Target, a bacterial acyl carrier protein: MPDIKMTDIKNKIREFVLGRFRGYDLQDDENLFSSGYVTSLFAMQLVVFVEQAFGIQVESEDLDIQNFSSIQALGDFVLRKTVQPA

Starting design, a 72-residue minibinder: SERQVRILEFFVDQIKPKALKSDDPAALRMRISDNTKALKMLKKDDSPEAKSLAKKIRKFKKQLKAQLKAVQ

The two are predicted to dock like this:
Amino acid sequence: MPDIKMTDIKNKIREFVLGRFRGYDLQDDENLFSSGYVTSLFAMQLVVFVEQAFGIQVESEDLDIQNFSSIQALGDFVLRKTVQPA
Amino acid sequence: SERQVRILEFFVDQIKPKALKSDDPAALRMRISDNTKALKMLKKDDSPEAKSLAKKIRKFKKQLKAQLKAVQ
Repeated sequence: MPDIKMTDIKNKIREFVLGRFRGYDLQDDENLFSSGYVTSLFAMQLVVFVEQAFGIQVESEDLDIQNFSSIQALGDFVLRKTVQPA
Repeated sequence: SERQVRILEFFVDQIKPKALKSDDPAALRMRISDNTKALKMLKKDDSPEAKSLAKKIRKFKKQLKAQLKAVQ
């Protein structure tokens, strides 16, 4: 099993999100959906990016907004899925 | 794909136009553009789920266009 670190996971996700949003002060616990700039299409593209970057699949039982609401939440979700892949 | 349609539908339900705190025209234009791209993706899928979601997105796009007109 690859040694995957939370910091590496969050950095990849942060880079993808910041590629859309200009600015460098996005905090890990900041809610992505409260800003008004995260669209439904972008949110889906983010999930697809996460699936591809980390080799996981988001299943129907994973569809809970708390899993995707911040960089921290996404990092936690990725770690859970890569340690216990379906 | 079927899973991508389900994921898109999930976020469409979570991120509704009325939840916007800002009437910033740039944000509204971006949301309208992304809804248009989502409709193009869904047009390639004949499933009832994709057709139902496309109808919902067209409704939201109309609402966003009305909001944009109101702030210009």

Every structure here was predicted, and every binding outcome was computed from those structures rather than measured.

Step 1. Versus the starting design, L8V was predicted to bind worse. On binder helix 1, L8 had rested against target S40 and M44, whereas valine met A43, M44 and V47. Polar contacts formed nearby, but binder I7 lost target M44 and binder F10 lost target F68. The shorter, beta-branched side chain may have shifted the helix on this hydrophobic surface. L8 stayed.

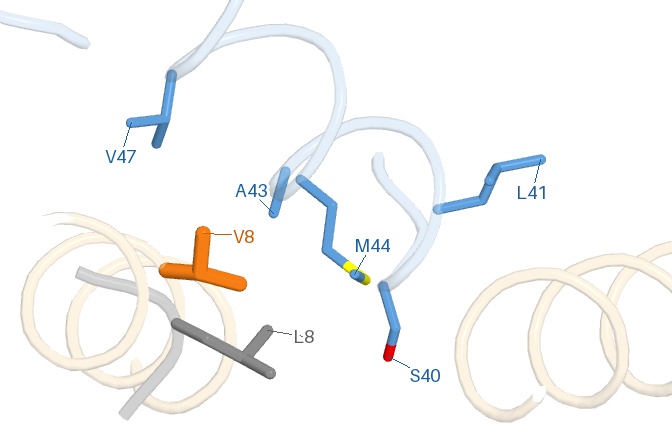
L8V, with the old side chain in gray, the new one in orange, and target S40, L41, A43, M44 and V47 in blue. Throughout, dashed lines are the polar contacts of just the one model drawn; the text counts only contacts that most of the models share.

Step 2. My read on F10R was a probable loss in predicted affinity. The helix 1 phenylalanine had covered target L63, D64, I65 and F68. Arginine kept only L63 of that group, while hydrogen bonding to the S60 and L63 backbone, and binder F11 came away from target F33 and M44. The new bonds apparently could not replace an aromatic ring on a largely nonpolar patch, and F10 was retained.

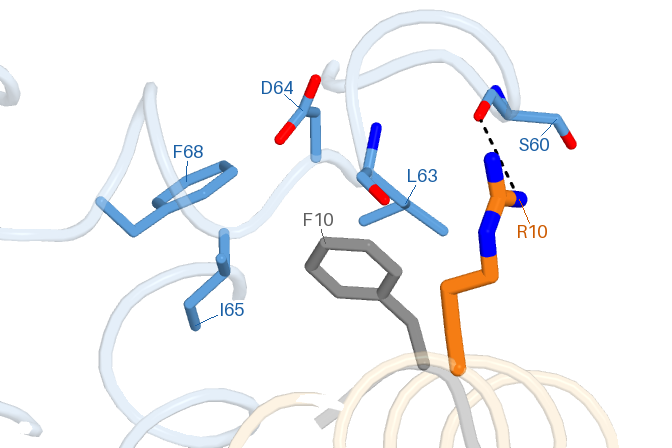
F10R beside target S60, L63, D64, I65 and F68.

Step 3. Q14N was flagged as possibly neutral for predicted affinity. Q14 on helix 1 had leaned on target I65, which the shorter asparagine only grazed, and binder M30 lost target R20. Neither contact seemed to contribute much. The starting design remained the running best.

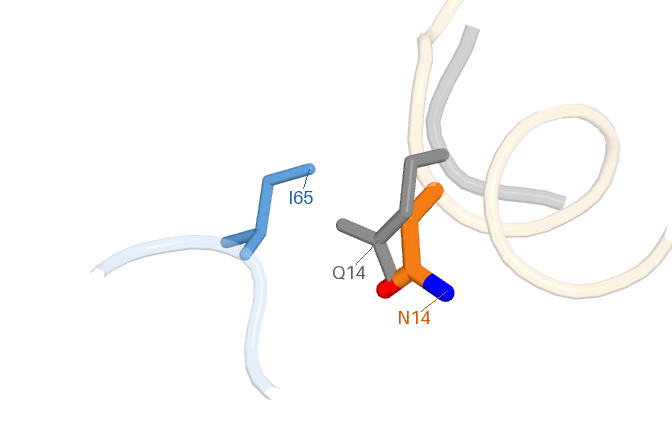
Q14N beside target I65.

Step 4. A38S was likely a large improvement in modelled binding. Alanine and serine at this helix 2 position both just brushed target L41, so the local contacts did not explain it. Elsewhere, binder I15 gained target T39 and S40, and binder M30 gained target T39. Binder F11 and V12 lost their backbone hydrogen bonds to target S40, and binder L20 left target G36. Serine may have acted indirectly, by altering how the helices sat. This became the running best.

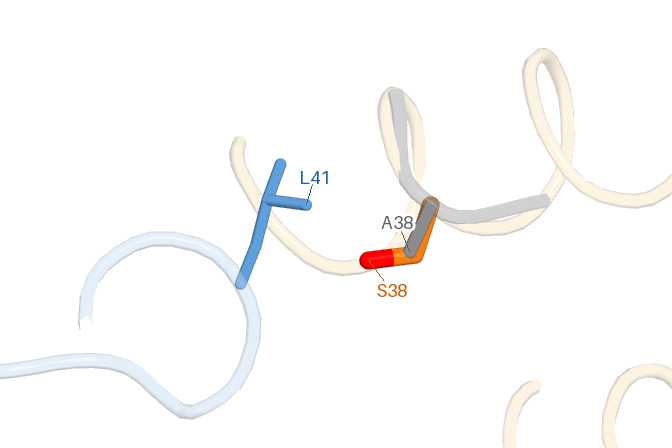
A38S beside target L41.

Step 5. With F11W, V12S and M30W, the predicted association seemed to deteriorate sharply. On helix 1, F11 had nestled among target F33, S40, A43, M44, V47, I65 and F68, and V12 had touched target S40. M30 on helix 2 had covered target Y37 and T39. The variant could not be placed reliably, leaving no new contacts to read. Tryptophan may have been too bulky for the pocket around F11, but no change was isolated and none was kept.

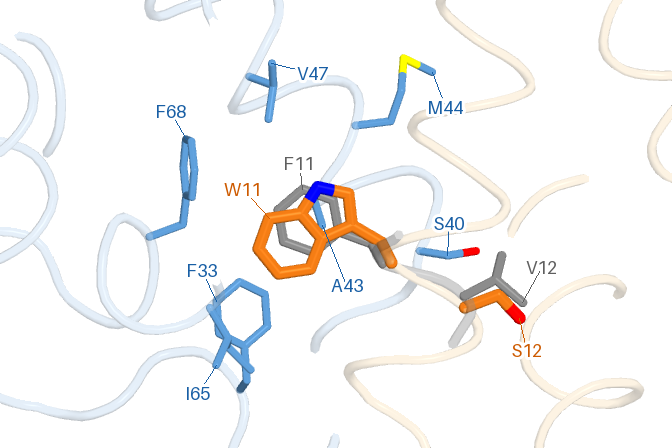
F11W and V12S with target F33, S40, A43, M44, V47, I65 and F68.

Step 6. The variant with R3Y, I7V and V12Y, all on helix 1, was predicted to bind far less tightly than the running best. Y3 replaced a salt bridge to target E51 with a hydrogen bond and packing, and also bonded to the target V58 backbone. V7 still met target M44 and V47, while Y12 traded packing on target S40 for a backbone hydrogen bond. Losing the charge pair was one plausible cost, though it could not be separated from the other changes. The set was dropped.

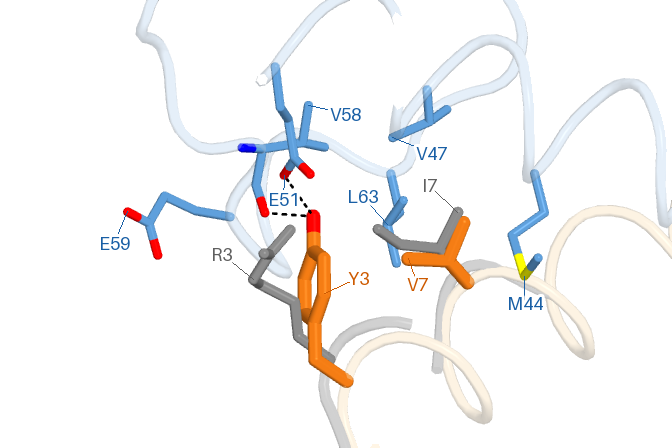
R3Y and I7V with target M44, V47, E51, V58, E59 and L63.

Step 7. Versus the running best, I57V was computed to bind far worse. Neither side chain at this helix 3 position made lasting contact with the target, yet binder I15 and M30 both lost target T39, and binder Q4 lost target V48. Removing a methyl group may have loosened the packing that supported the binding helices. I57 stayed.

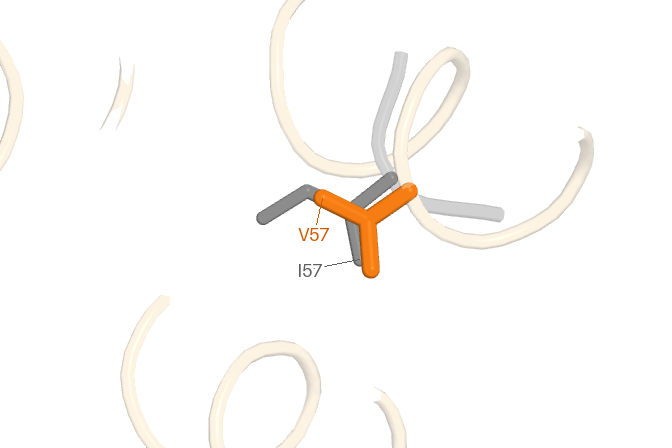
I57V, with no target residue near enough to be drawn.

Step 8. My read on E2K, Q4L and M30L was a probable gain in predicted affinity. On helix 1, position 2 had no stable target contact either way, and L4 only skimmed target M44 and V48, where Q4 had packed against V48. L30 met target Y37 and T39 just as methionine had. The contacts did not account for the gain. All three changes entered the running best.

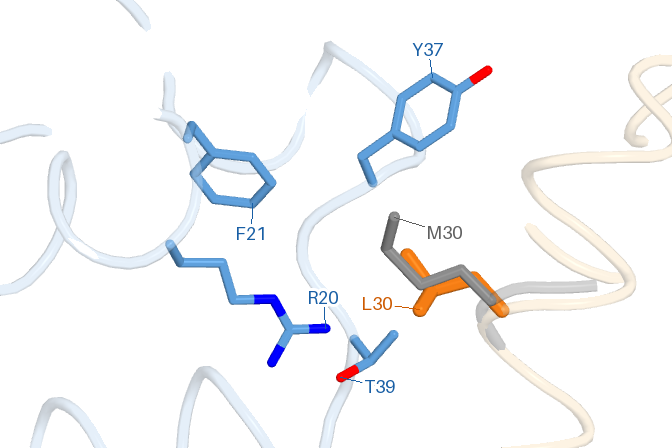
M30L with target R20, F21, Y37 and T39.

Step 9. Q14M, R31Q and S38Y were flagged for a possible large loss of predicted affinity. M14 reached target F33 as well as I65. On helix 2, Q31 kept arginine's hydrogen bonds to the target G36 and V38 backbone and added T39, while Y38 pressed against target L41. However, binder F11 lost target M44 and I65, and binder R6 lost target L63. The added packing may have displaced more valuable contacts, and the changes were discarded.

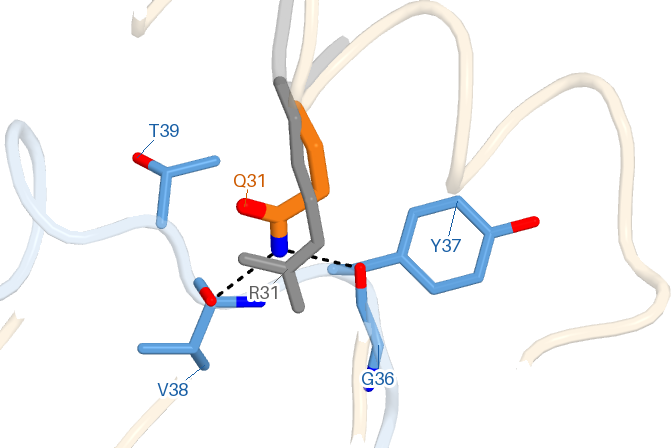
R31Q with target G36, Y37, V38 and T39.

Step 10. I15L with R31H was likely an improvement in modelled binding. On helix 1, L15 retained isoleucine's contacts with target F33 and T39 but gave up S40. H31 kept the hydrogen bond to the target G36 backbone, lost the one to V38 and settled against T39. Binder L30 also gained target R20. The pair may have fitted this target loop more comfortably, though neither could be credited alone. Both were carried forward.

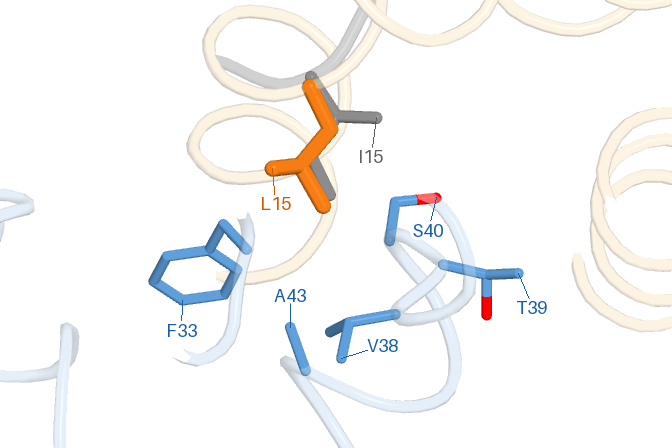
I15L with target F33, V38, T39, S40 and A43.

Step 11. With L15N, K37H and S38R, the computed association seemed to weaken greatly. L15 had lain against target F33 and T39, while on helix 2, K37 had rested on target L41 and S38 had brushed it. No dependable bound arrangement emerged for the variant. A polar amide beside target F33, or a long charged side chain replacing the small serine, could have been responsible. The running best stood.

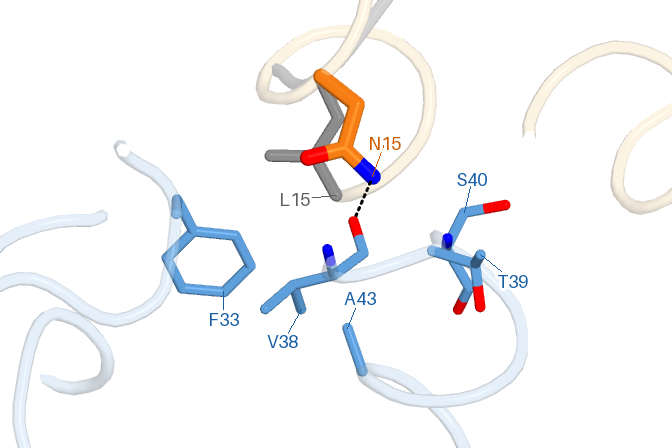
L15N with target F33, V38, T39, S40 and A43.

Step 12. The variant with H31R, L39I and K69A was predicted to bind about as tightly as the running best. Like histidine, R31 bonded to the target G36 backbone and touched T39. Binder positions 39 (helix 2) and 69 (helix 3) stayed off the interface. The tie hinted that histidine was not essential to the gain in step 10, although the accompanying changes blurred that comparison. None was adopted.

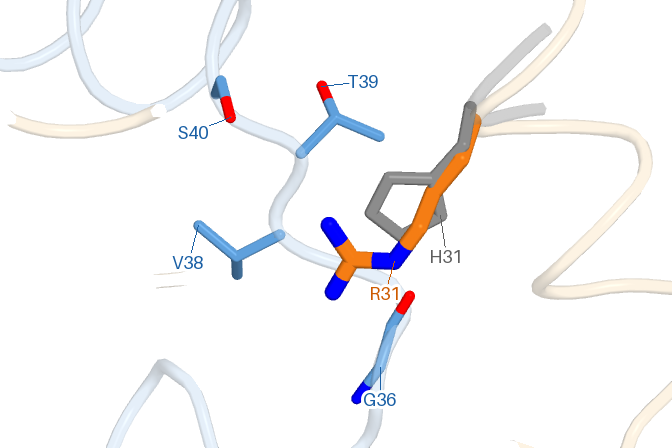
H31R with target G36, V38, T39 and S40.

Step 13. Versus the running best, L15P with L30R was expected to bind far worse. P15 lost leucine's hold on target F33 and T39, and R30 kept target T39 but lost R20 and Y37. Binder K18 also let go of target S34. Proline may have distorted helix 1, and arginine may have been repelled by target R20. Both leucines stayed.

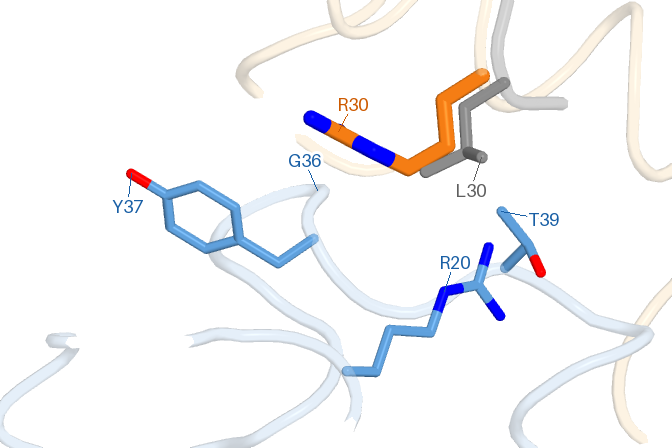
L30R with target R20, G36, Y37 and T39.

Step 14. My read on D24N was probably no real difference in predicted affinity. In the loop between binder helices 1 and 2, asparagine preserved aspartate's hydrogen bond to target Y37, though not its packing. The negative charge therefore appeared dispensable. The running best kept D24.

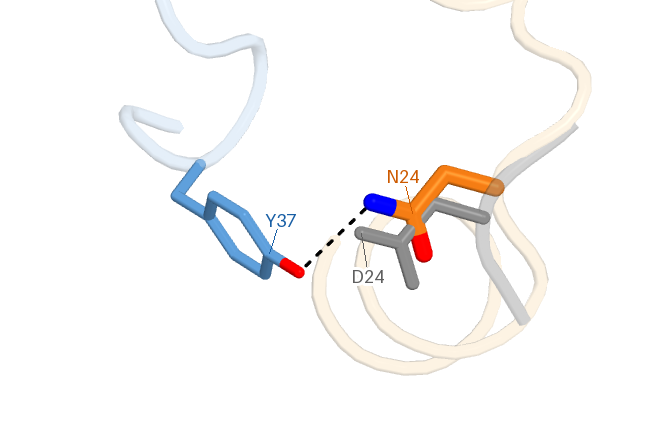
D24N beside target Y37.

Step 15. Q14Y, L15F and K18P were flagged for a possible loss of predicted affinity. Y14 added target F33 to the existing I65 contact, and F15 added target V38 and S40 to F33 and T39. Late in helix 1, P18 lost both lysine's packing on target S34 and its hydrogen bond to that residue's backbone. That loss, or strain from proline, may have outweighed the wider aromatic coverage. The set was not kept.

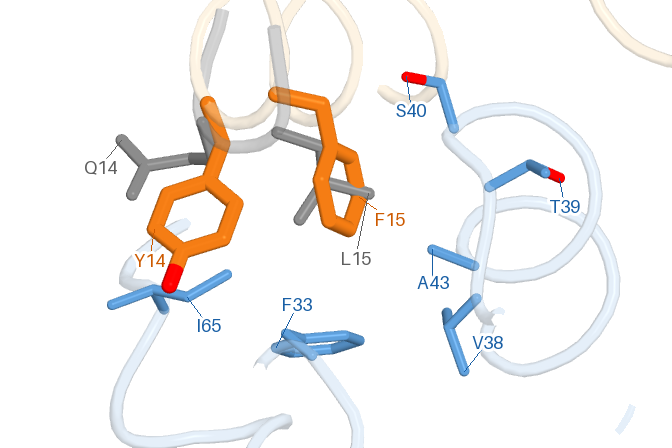
L15F and Q14Y with target F33, V38, T39, S40, A43 and I65.

Step 16. L30M was likely a wash for modelled binding. Leucine had touched target R20, Y37 and T39, whereas methionine met only Y37. Either nonpolar side chain seemed adequate, which cast doubt on M30L as the sole source of the gain in step 8. L30 stayed.

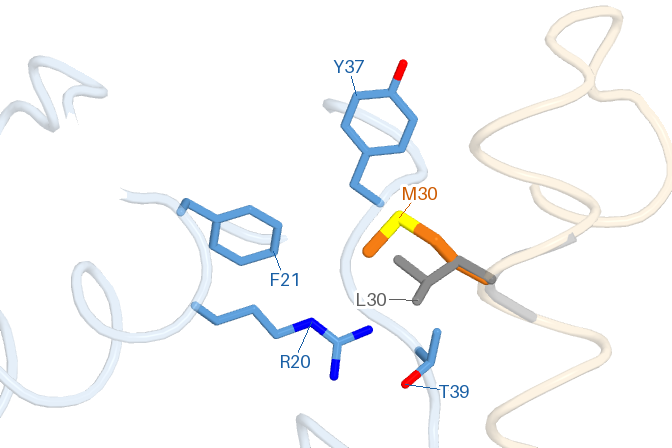
L30M with target R20, F21, Y37 and T39.

The best design overall came from step 10. It carried E2K, Q4L, I15L, M30L, R31H and A38S, and was predicted to bind far better than the start, with a confidently modelled interface.

Final design: SKRLVRILEFFVDQLKPKALKSDDPAALRLHISDNTKSLKMLKKDDSPEAKSLAKKIRKFKKQLKAQLKAVQ

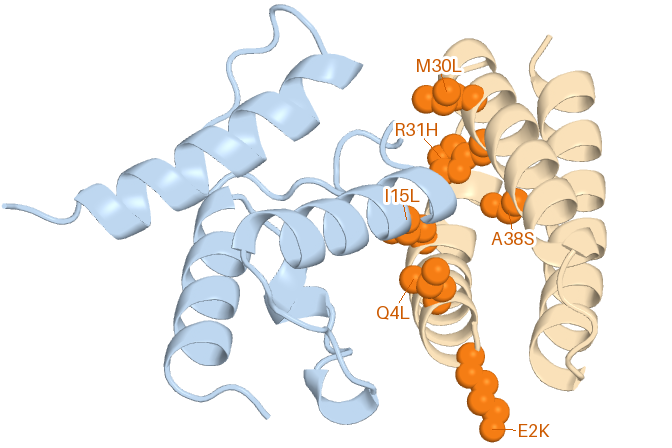
The whole final complex, with the target in pale blue, the binder in pale orange and the side chains that differ from the start as orange spheres.

Against this target, the predictions favored a hydrophobic face on binder helix 1, with aliphatic I7, L8 and L15 around aromatic F10 and F11. Together these covered target F33, A43, M44, V47, L63, I65 and F68. Polar contacts bordered that face: binder R3 formed a salt bridge with target E51, binder D34 formed another with target R20 (never tested by a change), and binder K18 bonded to the target S34 backbone.

Along the target loop from G36 to T39, the predictions allowed more choice. They accepted aspartate or asparagine as a hydrogen-bonding partner at binder position 24, nonpolar leucine or methionine at 30, and apparently histidine or arginine at 31. They strongly preferred serine to alanine at binder position 38 and isoleucine to valine at 57, despite little or no direct contact.

The predictions argued against shortening binder L8 or I57 to valine, or replacing F10 with arginine. Less certainly, since these came in combinations, they also disfavored losing the charge at binder position 3, tryptophan at 11, asparagine at 15, proline in helix 1, arginine at 30 and bulky side chains at 38.